# Side-chain edits in a minibinder for a Caenorhabditis PID domain-containing protein

The site on this Caenorhabditis PID domain-containing protein posed a mixed chemical problem. Nonpolar side chains lay among charged residues and exposed backbone, so a binder had to cover greasy surface while accommodating the polar groups beside it. All structures and outcomes here are predictions from a structural model, plausible but never measured.

Target sequence: MSAVYLGVEEIGAEIQCKSSNRSLEEKLIEQIENQQLCGKIKRSSNDPKNEILIEISKFGLKIVHRKSSDVILRVPLLQLVVFTTFNDGYGKTNAIILESSEKRFKCHLVQFATDADASKMCKMVQGCFQEAEEARMLLDNTEPPSPSNPELFHK

Starting binder sequence: SSFSSSSSLSQMLSEAIELAIEIMERIEENGEDDEEDVEELEMIKRIIFQLSLEYMSSSSYRRRQ

Computed backbone of the complex, before any changes:
């Protein structure tokens, strides 16, 4: 799937706005739009180096440079926390990719040429998560109980 | 019976992410890995993974025709 890579930012205390009226997606969109306002994430790009291909499979999300095929990003499905889309207000559809890295949550922004491309990607992502959830449920039926080890320190 | 609605899953996932971020920031500020913080972070990450699987798969896109 062809797209344009617009940037990445770590999410931190700013997302901790405790407004109970907003969904997770609305909070992420607001965070991204704030980063665009301060210039940390692009609103659009015509630079060919930002042209990418996005792939999703049971192994996760992969992003490559369109011309070189160099891998920019791999997100195992285990670490792909959210994939959501929104209109940018200028006729393009963006997608937010929230990944959990070892010590950070990273929020990537990509832009599709059409709403149809974005919708197709969402369907493919959902399909991969549905397959993974079905596989997890089968494994849970065979998983043995694990004892927990209490951490007891006697002085 | 169904355990949770999609709005409940969204709220739980959002809360779990916020808690994980708080723990990550505390670990970073301390400059050392506190054993309780590291264990709590790993537990929250497992919860986030389970919630993410349910949340991301929960829309009714399994139409058969």
């Amino acid at each position: 799937m062809s797209a344009v890579y617009l940037g990445v930012e770590e999410i931190g205390a700013e997302i901790q706005c405790k407004s109970s009226n907003r969904s997770l997606e609305e909070k992420l969109i607001e965070q991204i739009e704030n980063q665009q306002l301060c210039g940390k994430i692009k609103r659009s790009s015509n630079d060919p180096k930002n042209e990418i291909l996005i792939e999703i499979s049971k192994f996760g999300l992969k992003i490559v440079h369109r011309k070189s095929s160099d891998v920019i990003l791999r997100v195992p499905l285990l670490q792909l926390v959210v994939f959501t889309t929104f209109n940018d207000g200028y006729g393009k559809t963006n997608a937010i990719i929230l990944e959990s890295s070892e010590k950070r949550f990273k929020c990537h922004l990509v832009q599709f040429a059409t709403d149809a491309d974005a919708s197709k990607m969402c369907k493919m992502v959902q399909g991969c998560f549905q397959e993974a959830e079905e596989a997890r449920m089968l494994l849970d039926n065979t998983e043995p109980p694990s004892p927990s080890n209490p951490e007891l320190f006697h002085k | 019976s169904s355990f949770s609605s999609s709005s409940s899953l969204s709220q739980m996932l959002s809360e779990a992410i916020e808690l994980a971020i708080e723990i990550m920031e505390r670990i970073e500020e301390n400059g050392e890995d506190d054993e309780e913080d590291v264990e709590e972070l790993e537990m929250i990450k497992r919860i986030i993974f389970q919630l993410s699987l349910e949340y991301m798969s929960s829309s009714s896109y399994r139409r058969r025709q």

The 65-residue binder presented two helices and a C-terminal tail to the target. Each variant was built on, and compared with, the baseline, meaning the best design up to that point. All edits refer to binder positions.

## S57M

Binder S57, at the end of helix 2, packed against target F129 and Q130, and its backbone hydrogen-bonded to Q130. With methionine there, predicted affinity was lowered relative to the baseline. M57 kept only the packing on Q130, suggesting that a long side chain fitted poorly against this target helix.

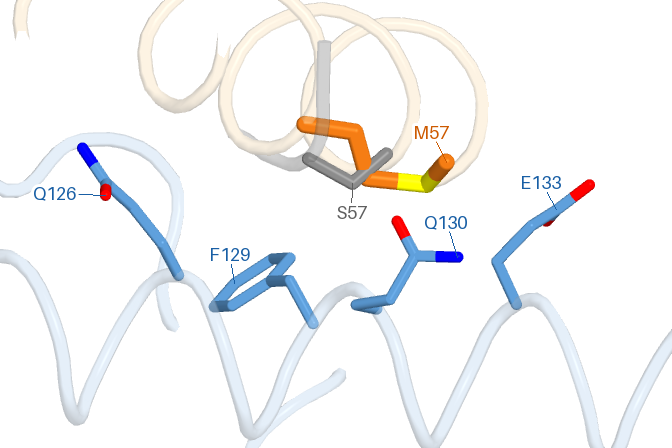
S57M is shown near target F129 and Q130, with the old side chain gray, the new one orange and target residues blue. Only one of the repeated predictions is pictured each time, with dashes for its possible hydrogen bonds; the text follows the consensus of the predictions, so the two can differ.

## E39Y

Binder E39, in helix 2, had no persistent contact with the target. Predicted binding after E39Y remained comparable. The tyrosine found no partner either. A salt bridge between binder E22 and target K18 disappeared, apparently at little cost.

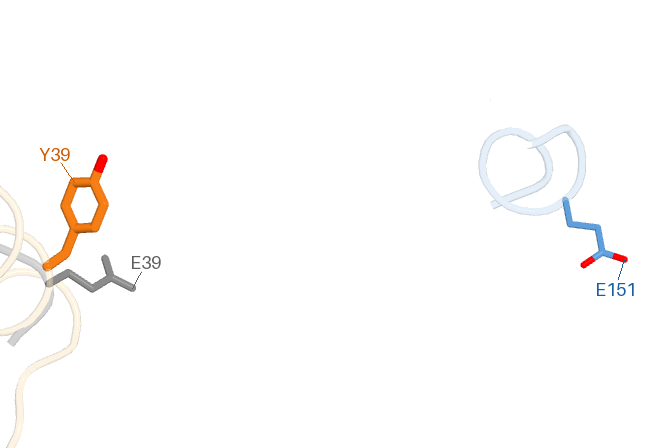
E39Y is shown with target E151.

## K45L

Binder K45, in helix 2, hydrogen-bonded to the backbone of target E102. For the K45L variant, computed affinity fell. Leucine only grazed target F105. Binder L41 gained packing on target K103, but binder I48 lost F105 and the E22 salt bridge opened. The target loop probably needed a hydrogen-bond donor, which a leucine side chain cannot supply.

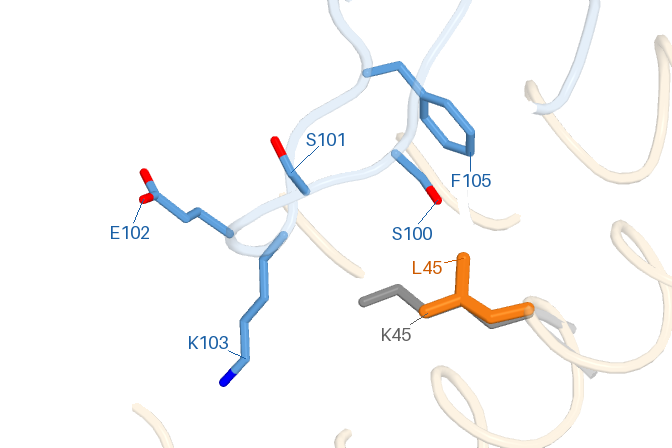
K45L is shown near target E102, K103 and F105.

## E22S+K45N+M56V

Binder E22, in helix 1, packed on target Q16 and paired with K18. Binder K45 bonded to the target E102 backbone, and binder M56, in helix 2, lay against target V82, F83 and F129. The combined variant was predicted to associate far less readily than the baseline. No reliable bound arrangement emerged. Each edit shortened a contacting side chain, but their effects could not be separated.

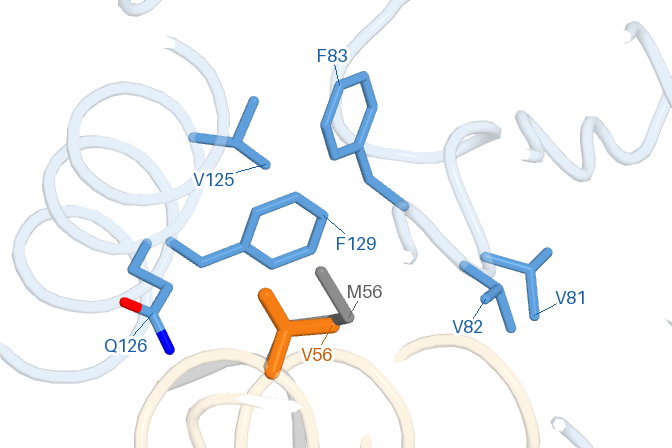
M56V is shown near target V82, F83 and F129.

## E39K

This edit reversed the charge of binder E39, which had no steady target partner. Predicted recognition of the target was about equal to that of the baseline. K39 also stayed unengaged, although binder Y61 picked up target C122. Tolerance of an acid, a base and an aromatic ring suggested that position 39 lay outside the working interface.

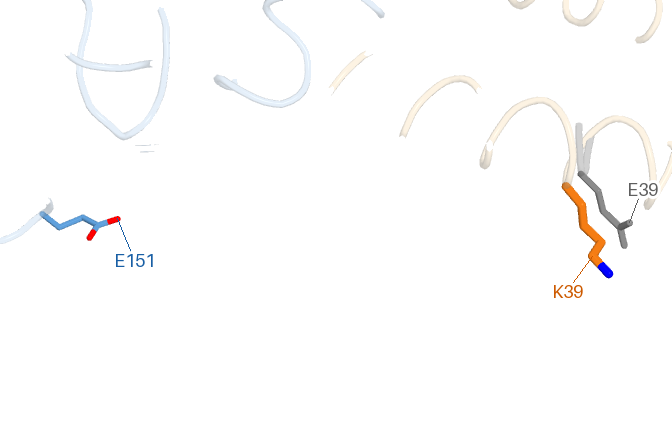
E39K is shown with target E151.

## M56W

Binder M56 bridged strand residues V82 and F83 and helix residue F129 of the target. Taking on tryptophan there brought a large predicted loss of binding. The model could not place the binder with confidence. The rigid indole was probably too bulky for a space that flexible methionine could follow.

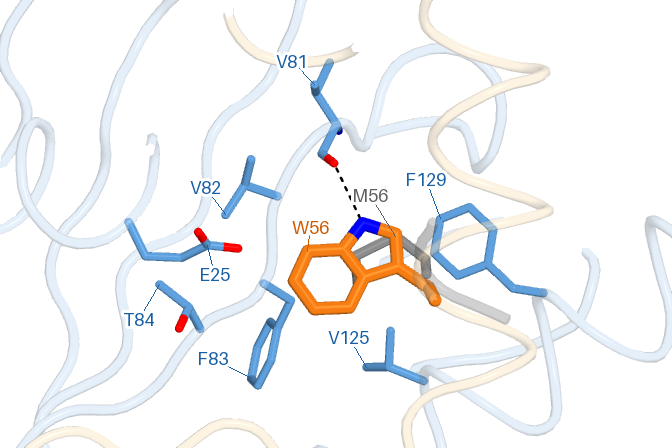
M56W is shown near target V82, F83 and F129.

## I21W

Binder I21, in helix 1, packed on target I11, G12 and F105. With tryptophan in its place, predicted affinity was lowered. W21 rested on target G12 and A13 but no longer on I11 or F105. The larger ring seemed to have traded substantial nonpolar partners for a shallower surface.

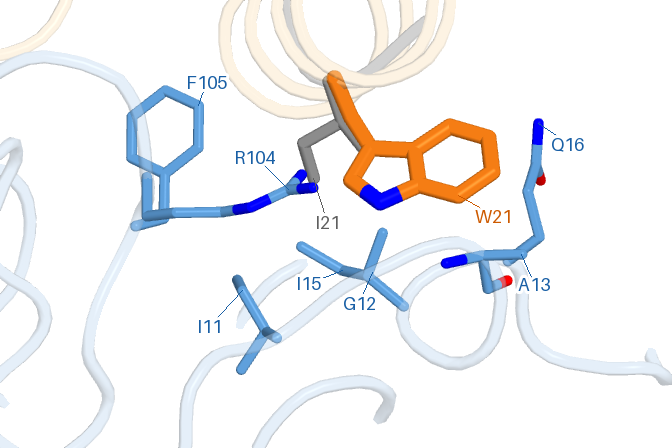
I21W is shown near target I11, G12, A13 and F105.

## I17L

Binder I17, in helix 1, contacted target L24 and F105. Modelled binding after I17L remained comparable. Leucine kept both partners and added target V81 and L98, while binder E32 formed a salt bridge with target K103. The extra contacts brought no evident advantage, so either isomer appeared adequate, and I17 was kept.

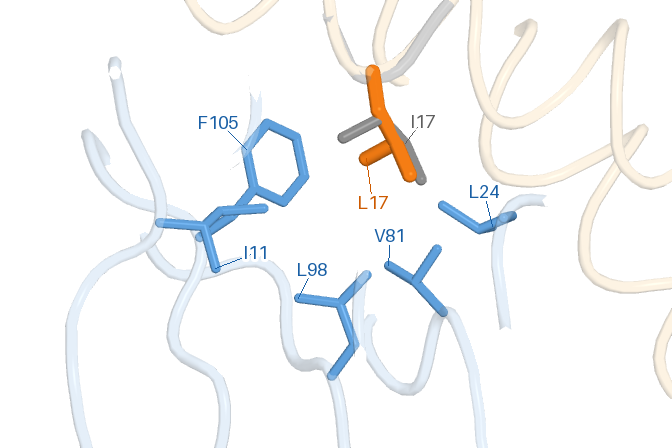
I17L is shown near target L24, V81, L98 and F105.

## A20L

Binder A20, in helix 1, set its methyl group against target F105. For the A20L variant, computed affinity fell sharply. No dependable complex was obtained. The helix probably approached the aromatic ring too closely to admit a leucine.

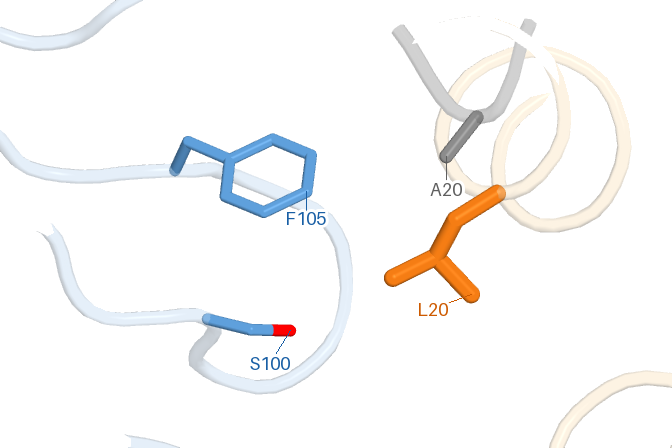
A20L is shown near target S100 and F105.

## S59K

Binder S59, in the tail just beyond helix 2, hydrogen-bonded to target Q126. The S59K variant was predicted to associate more readily and became the baseline. K59 formed a salt bridge with target E25 and a hydrogen bond to the target F83 backbone, while its own backbone held Q126. Lysine's reach and charge likely let it satisfy acceptors inaccessible to serine. Elsewhere, binder I21 gained target A13 and binder K45 gained the target S101 backbone, while the E22 salt bridge was lost.

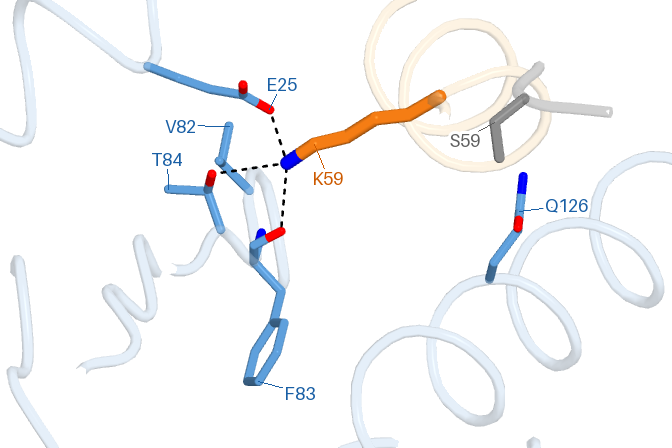
S59K is shown near target E25, F83 and Q126.

## S57A

In the new baseline, binder S57 packed on target F129 and Q130 and made backbone hydrogen bonds to Q126 and Q130. With alanine, predicted recognition was about equal to that of the baseline. A57 preserved all of these and also touched target E133. Together with S57M, this suggested that small size mattered more than the hydroxyl. Serine was retained.

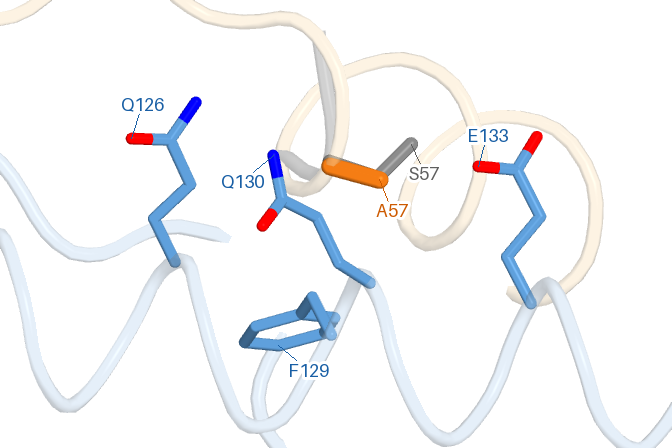
S57A is shown near target Q126, F129, Q130 and E133.

## S14E

Binder S14, in helix 1, rested on target L24. Taking on glutamate brought no appreciable change in predicted binding. E14 kept that packing, hydrogen-bonded to the L24 backbone, and both packed and formed a salt bridge with target K27. The cost of desolvating the charges may have offset these gains. The baseline was unchanged.

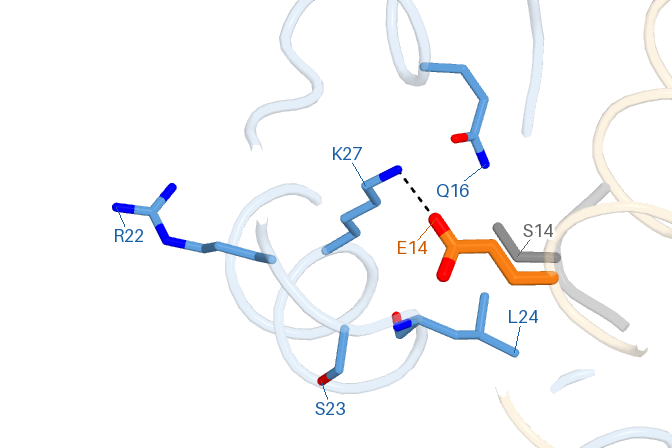
S14E is shown near target L24 and K27.

## S14T

This edit added a methyl group to binder S14, beside target L24. Predicted affinity was neither raised nor lowered appreciably. T14 only brushed target L24 and K27, and binder I21 lost target A13. Position 14 thus seemed tolerant of different polar side chains.

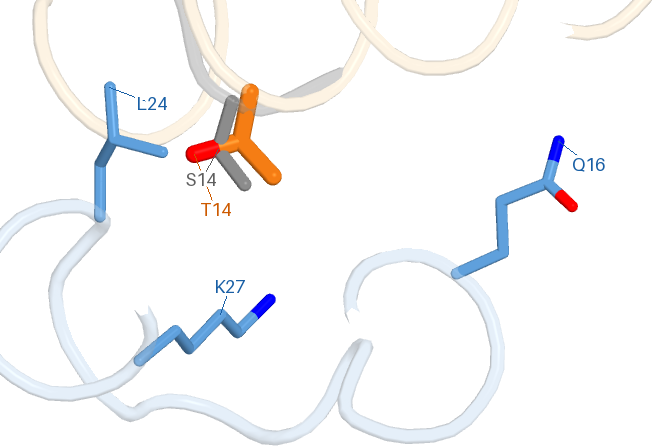
S14T is shown near target L24 and K27.

## L41T

Binder L41, in helix 2, made only glancing contact with target E102. Predicted binding after L41T deteriorated greatly. T41 packed on target K103, but the binder shifted. Its L13 lost target L24 and V81, and its S14 exchanged packing on L24 for a backbone hydrogen bond, while its E28 gained K103. The old contact hardly explained so large an effect. Leucine may have supported the binder's own fold, which a polar, β-branched residue could disturb.

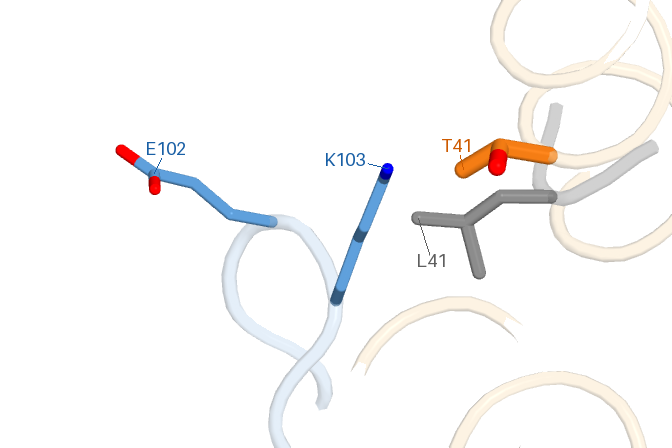
L41T is shown near target E102 and K103.

## S14E+R63T+R64Y

Binder S14 lay on target L24, whereas the tail residues R63 and R64 had no lasting target contacts. For the combined variant, computed affinity rose, and all three edits entered the baseline.

T63 hydrogen-bonded to target T85 and packed on T85 and F86. Y64 packed on target E25, E26, I29 and F86, and its backbone paired with those of T85 and N87. E14 again formed a salt bridge with target K27, while binder I17 lost target L24. Because S14E alone had been neutral, the gain probably came from the tail, although neither tail edit was tested separately. Threonine and tyrosine both favor extended backbones, which would suit docking along a target strand.

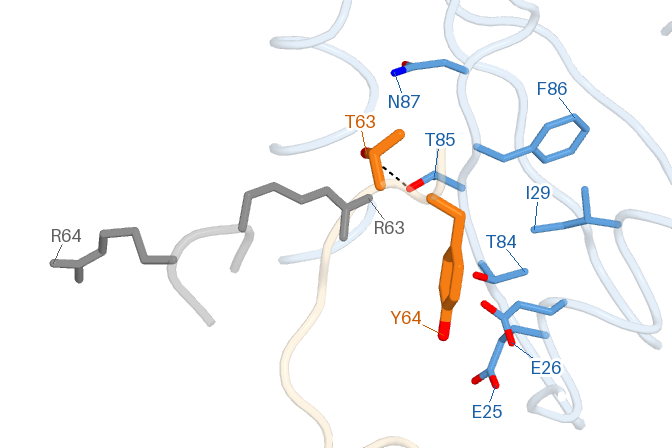
R63T and R64Y are shown near target I29, T85, F86 and N87, with the old binder laid onto the new pose.

## F49A+S52A+Y61H

In binder helix 2, F49 packed on target L78, and S52 packed on V81 and hydrogen-bonded to the L80 and V81 backbone. Binder Y61, in the tail, touched target C122 and Q126. The variant was predicted to associate about as readily as the baseline and was not carried forward. A49, A52 and H61 still touched target L78, V81 and C122, respectively, and binder I17 gained V81. The ring at 49 and the hydrogen bonds from 52 seemed dispensable, although opposing effects could have cancelled.

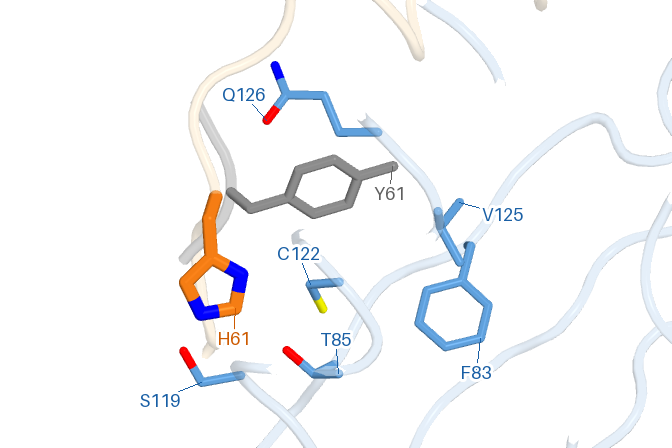
Y61H is shown near target C122, V125 and Q126.

## E18M+E28Y+S58L

In binder helix 1, E18 packed on target Q16 and E28 lightly touched target R104. Binder S58, ending helix 2, skimmed target Q126. Predicted recognition by this variant was far poorer than by the baseline. No trustworthy binding geometry was found. All three edits put more hydrophobic groups beside polar target residues, a plausible mismatch, but no single edit could be blamed.

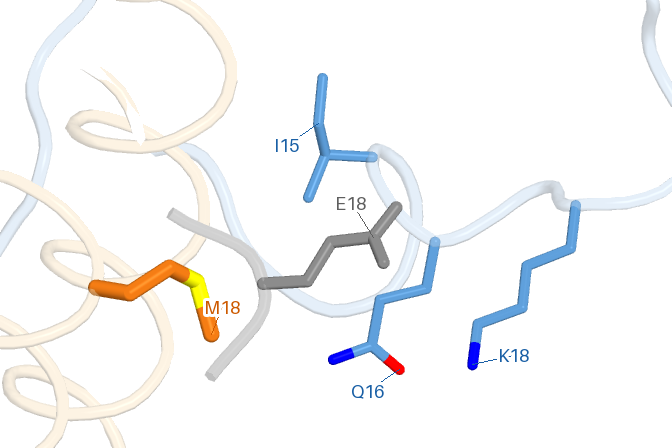
E18M is shown near target Q16 and K18, with the variant laid onto the earlier design's pose.

## M56L

Binder M56 still spanned target V82, F83 and F129. Taking on leucine brought a predicted loss of binding. L56 reached only F129, and binder S52 lost its hydrogen bond to the target V81 backbone. Binder I17 gained V81, and binder E54 no longer lay near the like-charged target E133, but these changes did not compensate. With tryptophan also disfavored, the site appeared to need methionine's slender, unbranched reach.

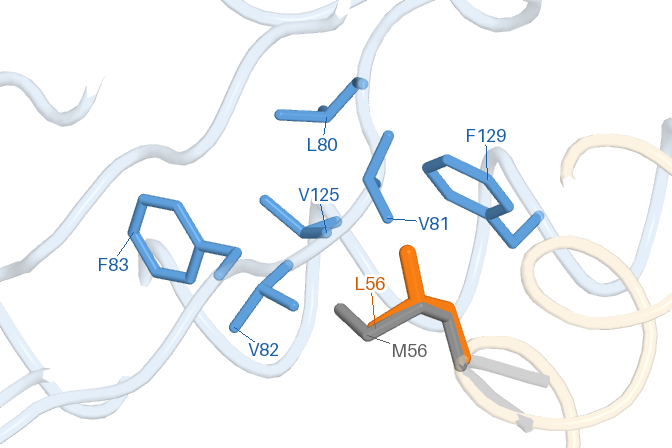
M56L is shown near target V82, F83 and F129.

## S10N

Binder S10, early in helix 1, made only marginal contact with target L24 and E25. With asparagine there, predicted affinity was raised, and the edit was kept. N10 packed on target S23 and hydrogen-bonded to E25 and the L24 backbone. The longer amide probably reached polar groups at the start of this target helix that serine could not engage.

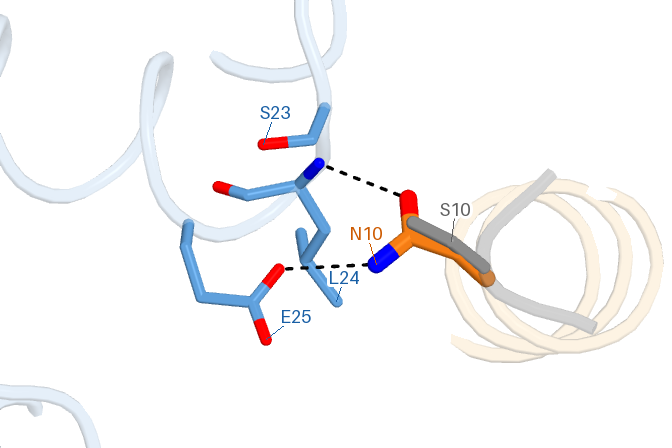
S10N is shown near target S23, L24 and E25.

## The resulting design

The best design carried S10N+S14E+S59K+R63T+R64Y. It was predicted to bind far better than the starting binder, with a confidently modelled interface.

Final binder sequence: SSFSSSSSLNQMLEEAIELAIEIMERIEENGEDDEEDVEELEMIKRIIFQLSLEYMSSKSYRTYQ

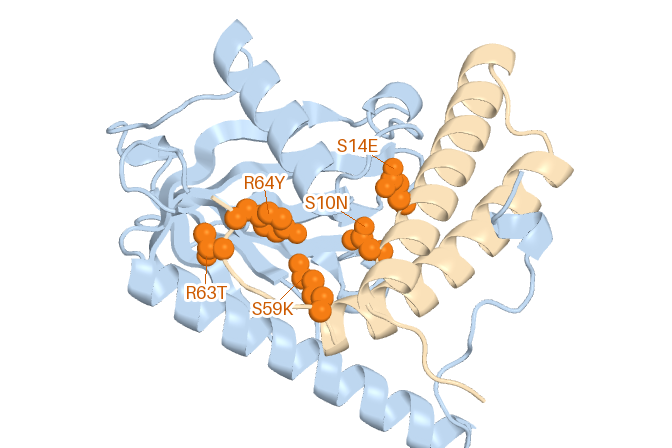
The whole final complex is shown with the target pale blue, the binder pale orange and side chains that differ from the start as orange spheres.

## What the predictions favored

The predictions favored a closely fitted nonpolar core. Around target F105, this meant alanine at binder position 20, isoleucine at 21 and either isoleucine or leucine at 17, with L13 and I48 covering target V81. Against target V82, F83 and F129, it meant methionine at binder position 56 and a small residue at 57.

At the rim, the predictions favored polar groups able to reach backbone and charged partners. These were binder N10 at target L24 and E25, binder K45 at the target loop around E102, and binder K59 between target E25 and F83. The T63 and Y64 pair extended the binder's hold along target T85 to N87. Binder positions 14 and 39 were permissive.

Changes to avoid, by these predictions, were added bulk at binder positions 20, 21, 56 and 57, and leucine at 45 or 56. Threonine at 41 and the joint hydrophobic replacement of 18, 28 and 58 were also disfavored, so a residue that scarcely touched the target was not necessarily free to change.